The target was a DUF4248 domain-containing protein from Bacteroidales.

Target sequence: MYTNVHSANNYQANLSNRSYGFKELAVLYFPNIAPASASIRLKQWIKDDVELLGSLEETNYHLSNRILTPKQRDLITTTFGSPF

Starting minibinder sequence: SSVEDAIDDMEDFIDDLEEDIESMSADEMIKYIKAASADFIEIQKDPEIKKILKELFDELLEKEPKSPKEAKKLLKKVEKKFVKEILAMEAKKS

Predicted structure:
Amino acid sequence: MYTNVHSANNYQANLSNRSYGFKELAVLYFPNIAPASASIRLKQWIKDDVELLGSLEETNYHLSNRILTPKQRDLITTTFGSPF
Amino acid sequence: SSVEDAIDDMEDFIDDLEEDIESMSADEMIKYIKAASADFIEIQKDPEIKKILKELFDELLEKEPKSPKEAKKLLKKVEKKFVKEILAMEAKKS
């Protein structure tokens, strides 16, 4: 019997090289409020950080995007610290 | 522009609400919209925009939508009314 293979091999557990939902990431930073409210807060953080917003725009990011590429996610988490 | 930003923020917020309520019961949905709209209103800096948003979301909540489908129709109406009100407000300032 291998360890907890079931939970480790769940389709939902493959996070390392996939696109992420913007709201999915926002909820990690702001876990105790409504998910829609979390999105608002993370967008405000991004808007207030001119260097980060510029870096994101170079990757074709727009504030209305609902999906983040791994690079876009990494730019955000490097700037604000890992929410994990 | 600040008008364009407010419209974009509202459209994004409405899309988030529509997505989030899809799996909720009617009671959960009403509580969620009430809490999230209060947060969205609170972050607005312009008191006239706060007033417009409060009136629009209060109107939606008074209708007591019974399903996500009903609520989504009302949310789209709120979005359209907001855009119209914001553009009218901007036109009066010029």

All the complexes described here were computed models, and the binding outcomes were predictions drawn from them rather than measurements.

In the first trial, D20E/Y32Q was predicted to reduce affinity compared with the running best, then the starting design. On binder helix 1, D20 had formed a salt bridge with target K23; the longer glutamate gave that up and lay against target P35 and A36. On helix 2, Y32 had covered target A34 and P35 and hydrogen-bonded to the A36 backbone, whereas glutamine hardly reached that surface. Either loss could have mattered.

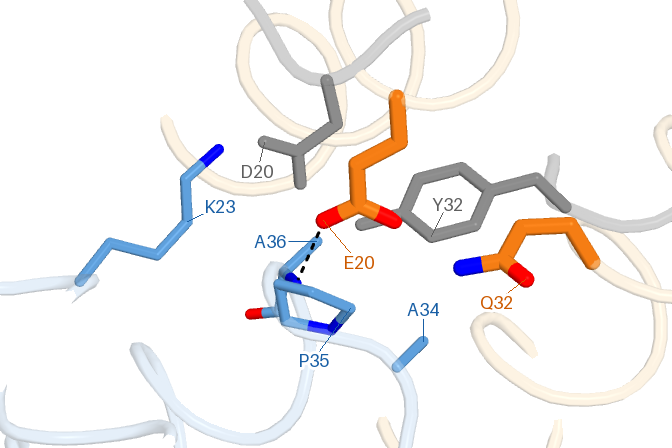
D20E/Y32Q beside target K23, A34, P35 and A36, with old side chains in gray, new ones in orange and target residues in blue. These views use one predicted model apiece and draw its polar contacts as dashes; the discussion ignores those that don't recur across predictions.

Versus the running best, the A35T/I43V variant was probably an equally good binder. Binder position 35 made no lasting target contact as either residue, and V43, one carbon smaller than isoleucine, still rested on target I40. The starting design was retained.

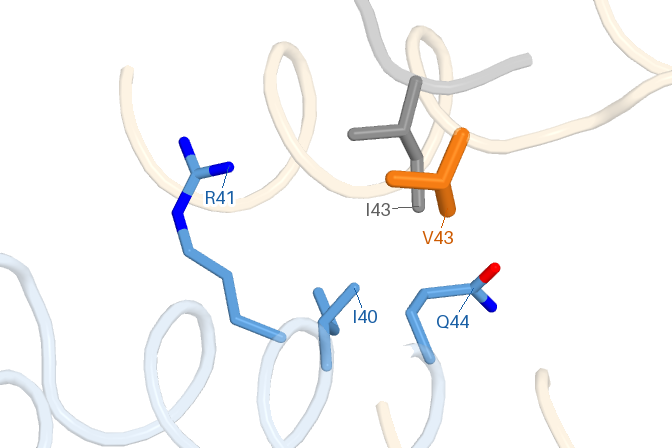
I43V with target I40, R41 and Q44.

With D12E/F13Y on the binder, predicted binding went down. E12 kept the salt bridge to target K43 but lost the hydrogen bond that aspartate had made to target S64. F13 had lain across target A36 and I40, while tyrosine held only I40. A hydroxyl may have been awkward on that nonpolar patch, though its effect could not be separated from that of the longer acid.

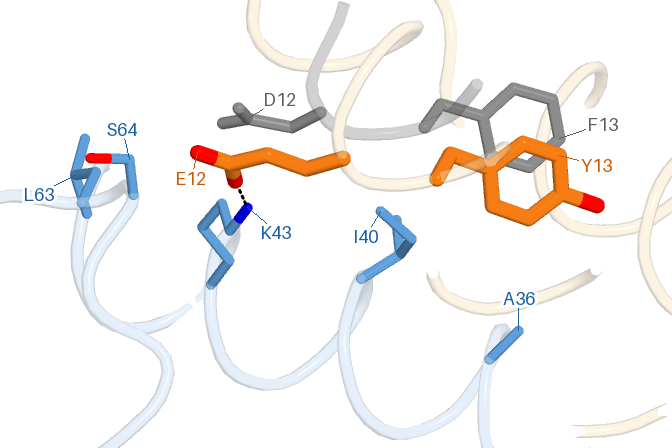
D12E/F13Y with target A36, I40, K43, L63 and S64.

Once the binder acquired F13L/E19Q, the complex was expected to be less stable. Leucine touched target I40 but no longer spanned to A36 as the phenyl ring had. E19 had paired with target K23 and R66, and neutral glutamine only grazed them. Binder D15 picked up a salt bridge to R66, but binder D12 and D16 lost their hydrogen bonds to target S64 and S39, respectively.

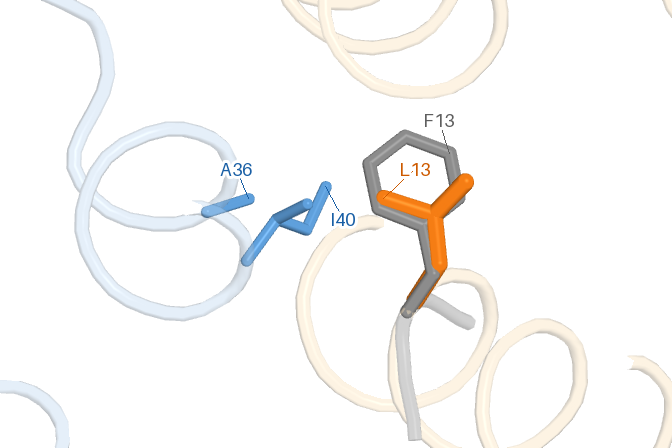
F13L with target A36 and I40.

Relative to the running best, D12S/E19L probably bound worse in the model. S12 hydrogen-bonded to target K43 and, through its backbone, to target R66, but gave up the K43 salt bridge and the hold on target S64. L19 could not replace the ion pairs with target K23 and R66. Both mutations removed negative charge opposite a basic surface, a plausible reason for the decline.

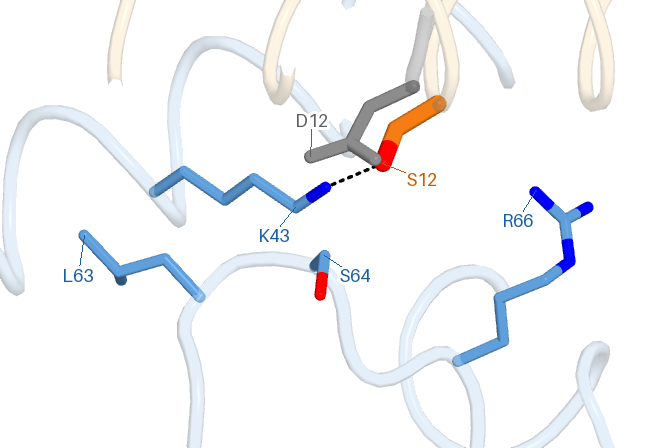
D12S with target K43, L63, S64 and R66.

For A36V/I43N, the predicted change in binding was a large decrease. Binder A36 had only brushed target A34, A36 and S37, while binder I43 had sat against target I40. The variant could not be placed reliably, so there were no new contacts to read. Putting a polar amide against I40 was a chemically reasonable suspect, but this trial did not isolate it.

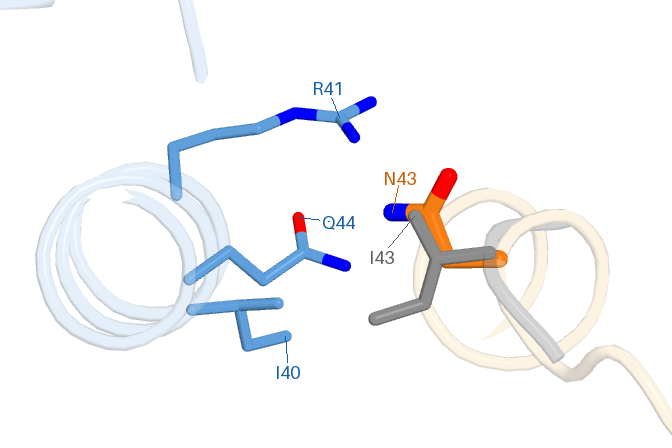
I43N laid onto the earlier design's pose, with target I40, R41 and Q44.

D16A/Y32W, compared with the running best, was predicted to reduce affinity sharply, and again no dependable binding geometry emerged. Binder D16 had been a hub, pairing with target K23 and R66, hydrogen-bonding to S39 and touching A36. An alanine side chain could supply none of those polar interactions. Tryptophan may also have been too bulky where binder Y32 had fitted over target A34 and P35.

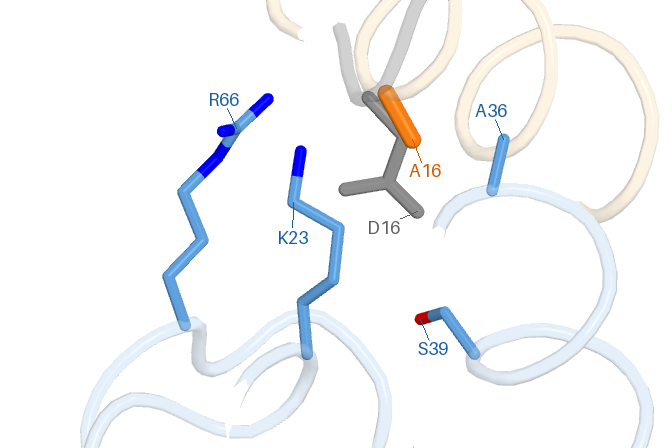
D16A with target K23, A36, S39 and R66.

Against the running best, the E11R/L17I variant was predicted to be the stronger binder. The contacts did not explain why: binder position 11 had no persistent target partner before or after, and position 17 only skimmed target A36 as either isomer. An effect on the binder's own helix packing or charge distribution was possible. Both mutations were carried forward in the new running best.

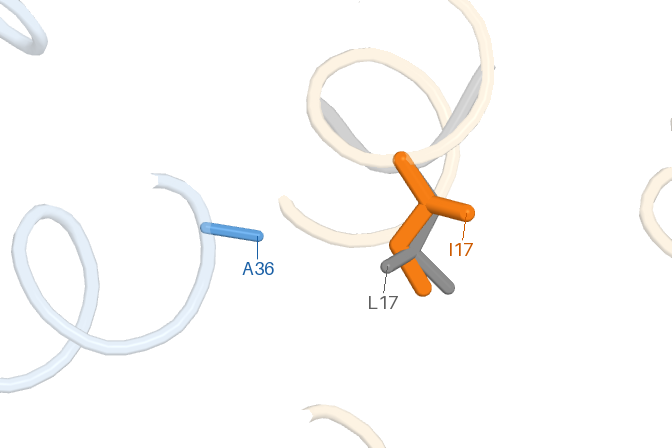
L17I near target A36, with the old binder laid onto the new pose.

Placing D9M/F13L/D39Q/I43V on that binder brought predicted binding down. M9 exchanged a salt bridge with target K47 for packing against target K43, and L13 again lost target A36. Q39 reached target I40 and hydrogen-bonded to R41, but dropped the aspartate's hydrogen bond to target S37. V43 preserved the contacts with target I40 and Q44, which made the other mutations likelier causes.

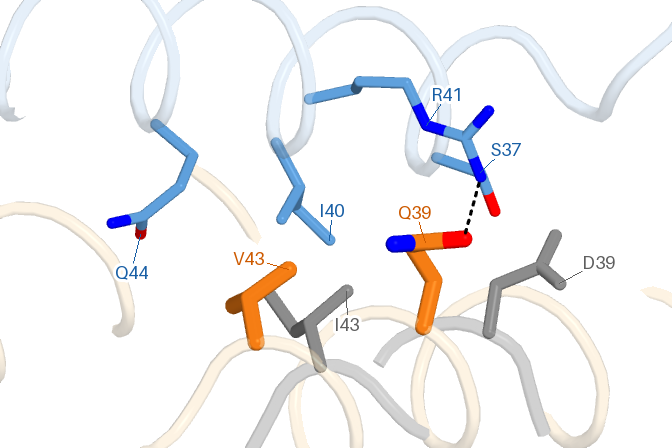
D39Q/I43V with target S37, I40, R41 and Q44.

When A35T/I43V was tried again, now on the updated running best, the complex was expected to be about as stable as before. Alanine and threonine at binder position 35 both made only glancing contact with target S37, and valine met target I40 and Q44 just as isoleucine had. Either branched hydrophobe seemed adequate at position 43, and the running best stayed unchanged.

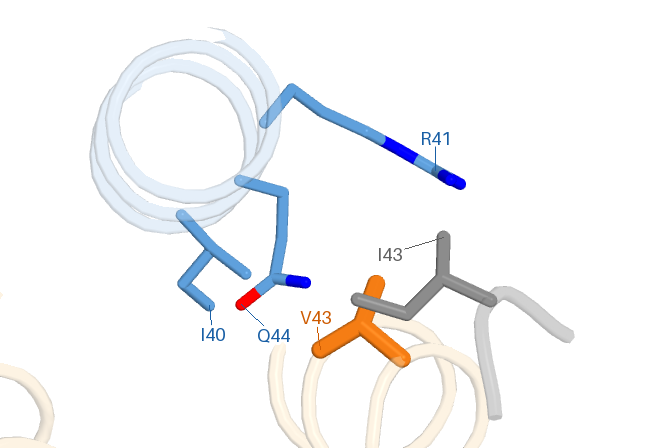
I43V beside target I40, R41 and Q44.

Relative to the running best, D8F/D15E was predicted to bind worse. Binder D8 had lain at the fringe of target H62 and S64, and phenylalanine found no stable partner, perhaps leaving its ring exposed. E15 gained packing and a salt bridge with target R66. Binder D12 also paired with R66, but lost its hydrogen bond to S64. Extra ion pairs were thus no guarantee of a better prediction.

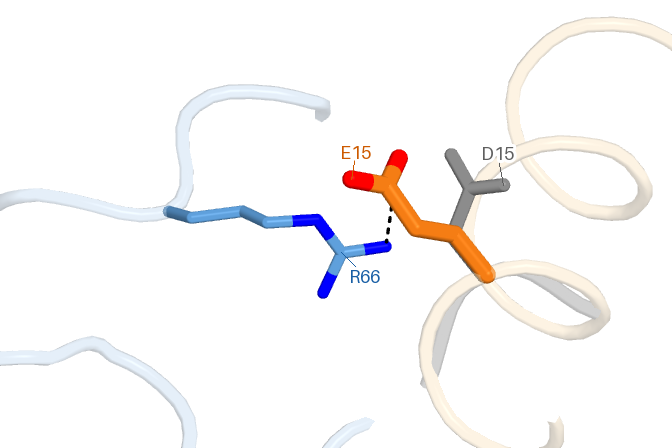
D15E with target R66.

For D5E/D12N/D15L/I43V, the computed change in binding was an increase. The longer E5 reached target K47 for packing and a salt bridge, where D5 had had no regular partner. N12 surrendered the salt bridge to target K43, but hydrogen-bonded to the target S64 backbone and engaged target R66 through both side chain and backbone. L15 lay against R66, which D15 had scarcely touched, and binder D8 settled onto S64. V43 kept target I40 but lost Q44.

Arginine offers a hydrocarbon stem as well as hydrogen-bond donors, so a leucine and an amide may have suited an R66 already paired with binder D16 and E19. No single mutation could be credited, and all four entered the running best.

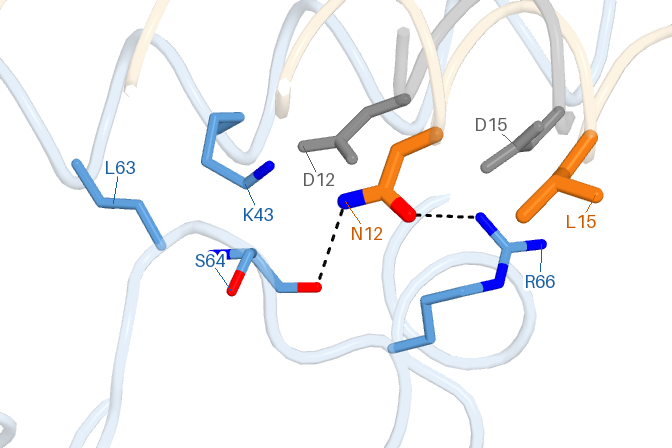
D12N/D15L with target K43, L63, S64 and R66.

F13W/F40K, compared with this running best, was predicted to reduce affinity greatly. W13 still covered target A36 and I40, and binder K40 still touched target I40, so the local partners gave little explanation. Elsewhere, binder D9 lost its salt bridge to target K47, N12 a hydrogen bond to target R66, and Y32 its packing with target A36. A larger ring and a charge in the hydrophobic cluster may have disturbed how the helices sat.

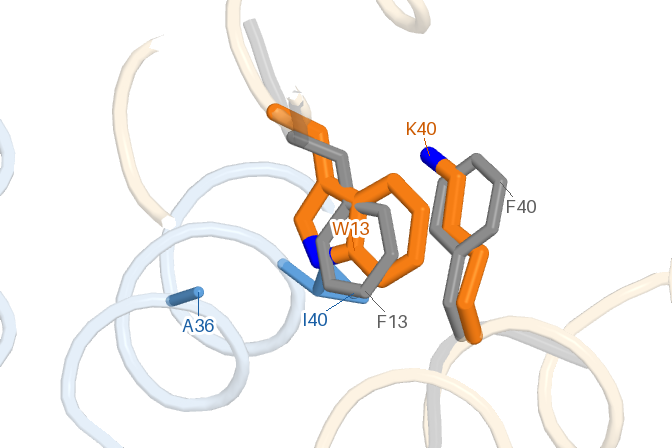
F13W/F40K with target A36 and I40, the old binder laid onto the new pose.

Versus the running best, the D16E/E19D/A36G/D39E variant was modelled as much the weaker binder. E16 retained target K23 but lost R66 and S39, while the shorter D19 retained R66 but lost K23, so neither acid bridged both basic residues. Binder N12 also lost its hydrogen bonds to R66. On helix 2, the G36 backbone bonded to target S37, and E39 added contacts with target I33 and the A34 backbone. Those gains apparently could not compensate. With charge conserved throughout, the result pointed to side-chain reach, or to glycine loosening the helix.

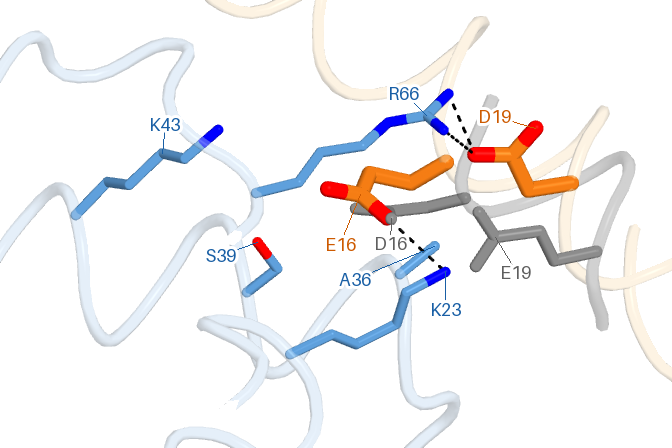
D16E/E19D with target K23, A36, S39, K43 and R66.

With D8E/D20L on the binder, predicted binding fell steeply. Binder D8 had rested on target S64 and D20 had paired with target K23, but the variant gave no trustworthy pose for comparison. Leucine could not form that salt bridge, which D20E had also lost. Both results suggested a preference for aspartate at position 20, although each involved another mutation.

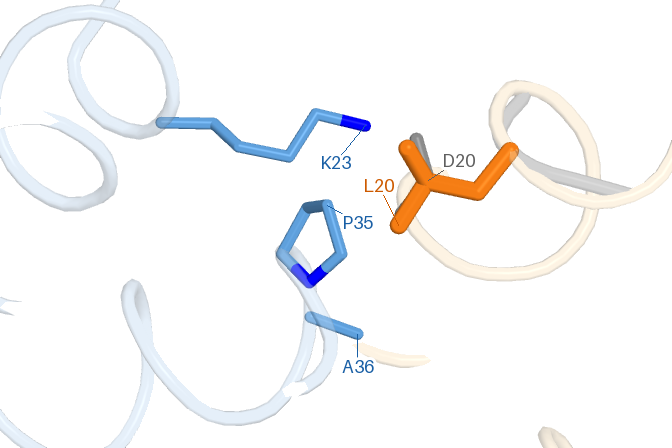
D20L laid onto the earlier design's pose, with target K23, P35 and A36.

When the binder acquired A36V/K63A, the complex was expected to be more stable. Binder V36 packed against target A36, which the alanine had only brushed. Position 63, on binder helix 3, had no sustained target contact either way, and binder D20 lost its packing on target K23 while keeping the salt bridge. Better filling by valine was the simplest inference, though K63A may have contributed. The result also cast I43N as the likelier problem in A36V/I43N. Both A36V and K63A were kept.

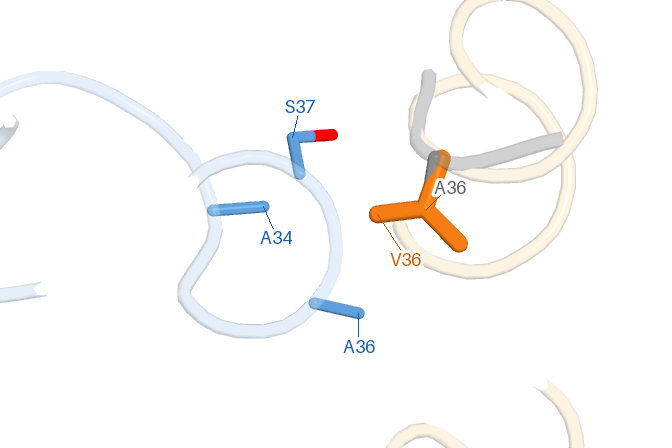
Binder mutation A36V with target A34, A36 and S37.

That design was the best overall, predicted to bind far better than the start, and carried D5E/E11R/D12N/D15L/L17I/A36V/I43V/K63A. Its interface was modelled with confidence.

Final sequence: SSVEEAIDDMRNFILDIEEDIESMSADEMIKYIKAVSADFIEVQKDPEIKKILKELFDELLEAEPKSPKEAKKLLKKVEKKFVKEILAMEAKKS

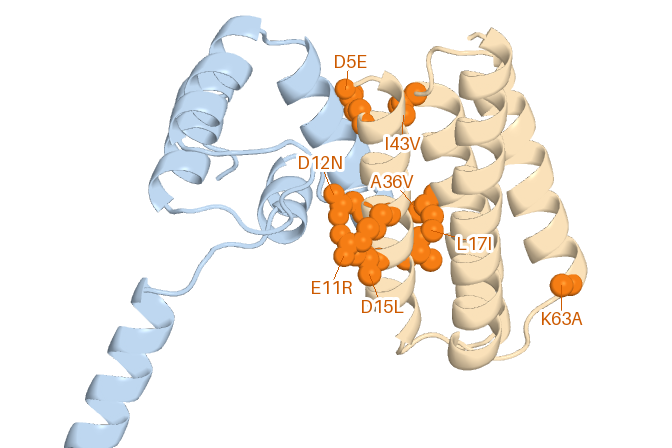
The whole final complex, with the target in pale blue, the binder in pale orange and side chains that differ from the start as orange spheres.

For this target, the predictions favored a compact hydrophobic cover over target A36 and I40, supplied by binder F13, V36, F40 and either valine or isoleucine at 43. Beside it, the best design kept Y32 over target A34 and P35, and D39 hydrogen-bonded to target S37. Along binder helix 1, they favored acids of the appropriate length: D16 and E19 each bridging target K23 and R66, D20 paired with K23, and E5 and D9 facing target K47. Binder N12 and L15 completed the surroundings of target S64 and R66 with neutral hydrogen bonds and packing.

Because mutations came in groups, the cautions were inferences. The predictions argued against polar or charged residues at binder positions 40 and 43, against exchanging F13 for leucine, tyrosine or tryptophan, and against glutamine or tryptophan at 32. They also disfavored removing or resizing the acids at 16, 19 and 20, where placing the carboxylate appeared to matter as well as keeping its charge.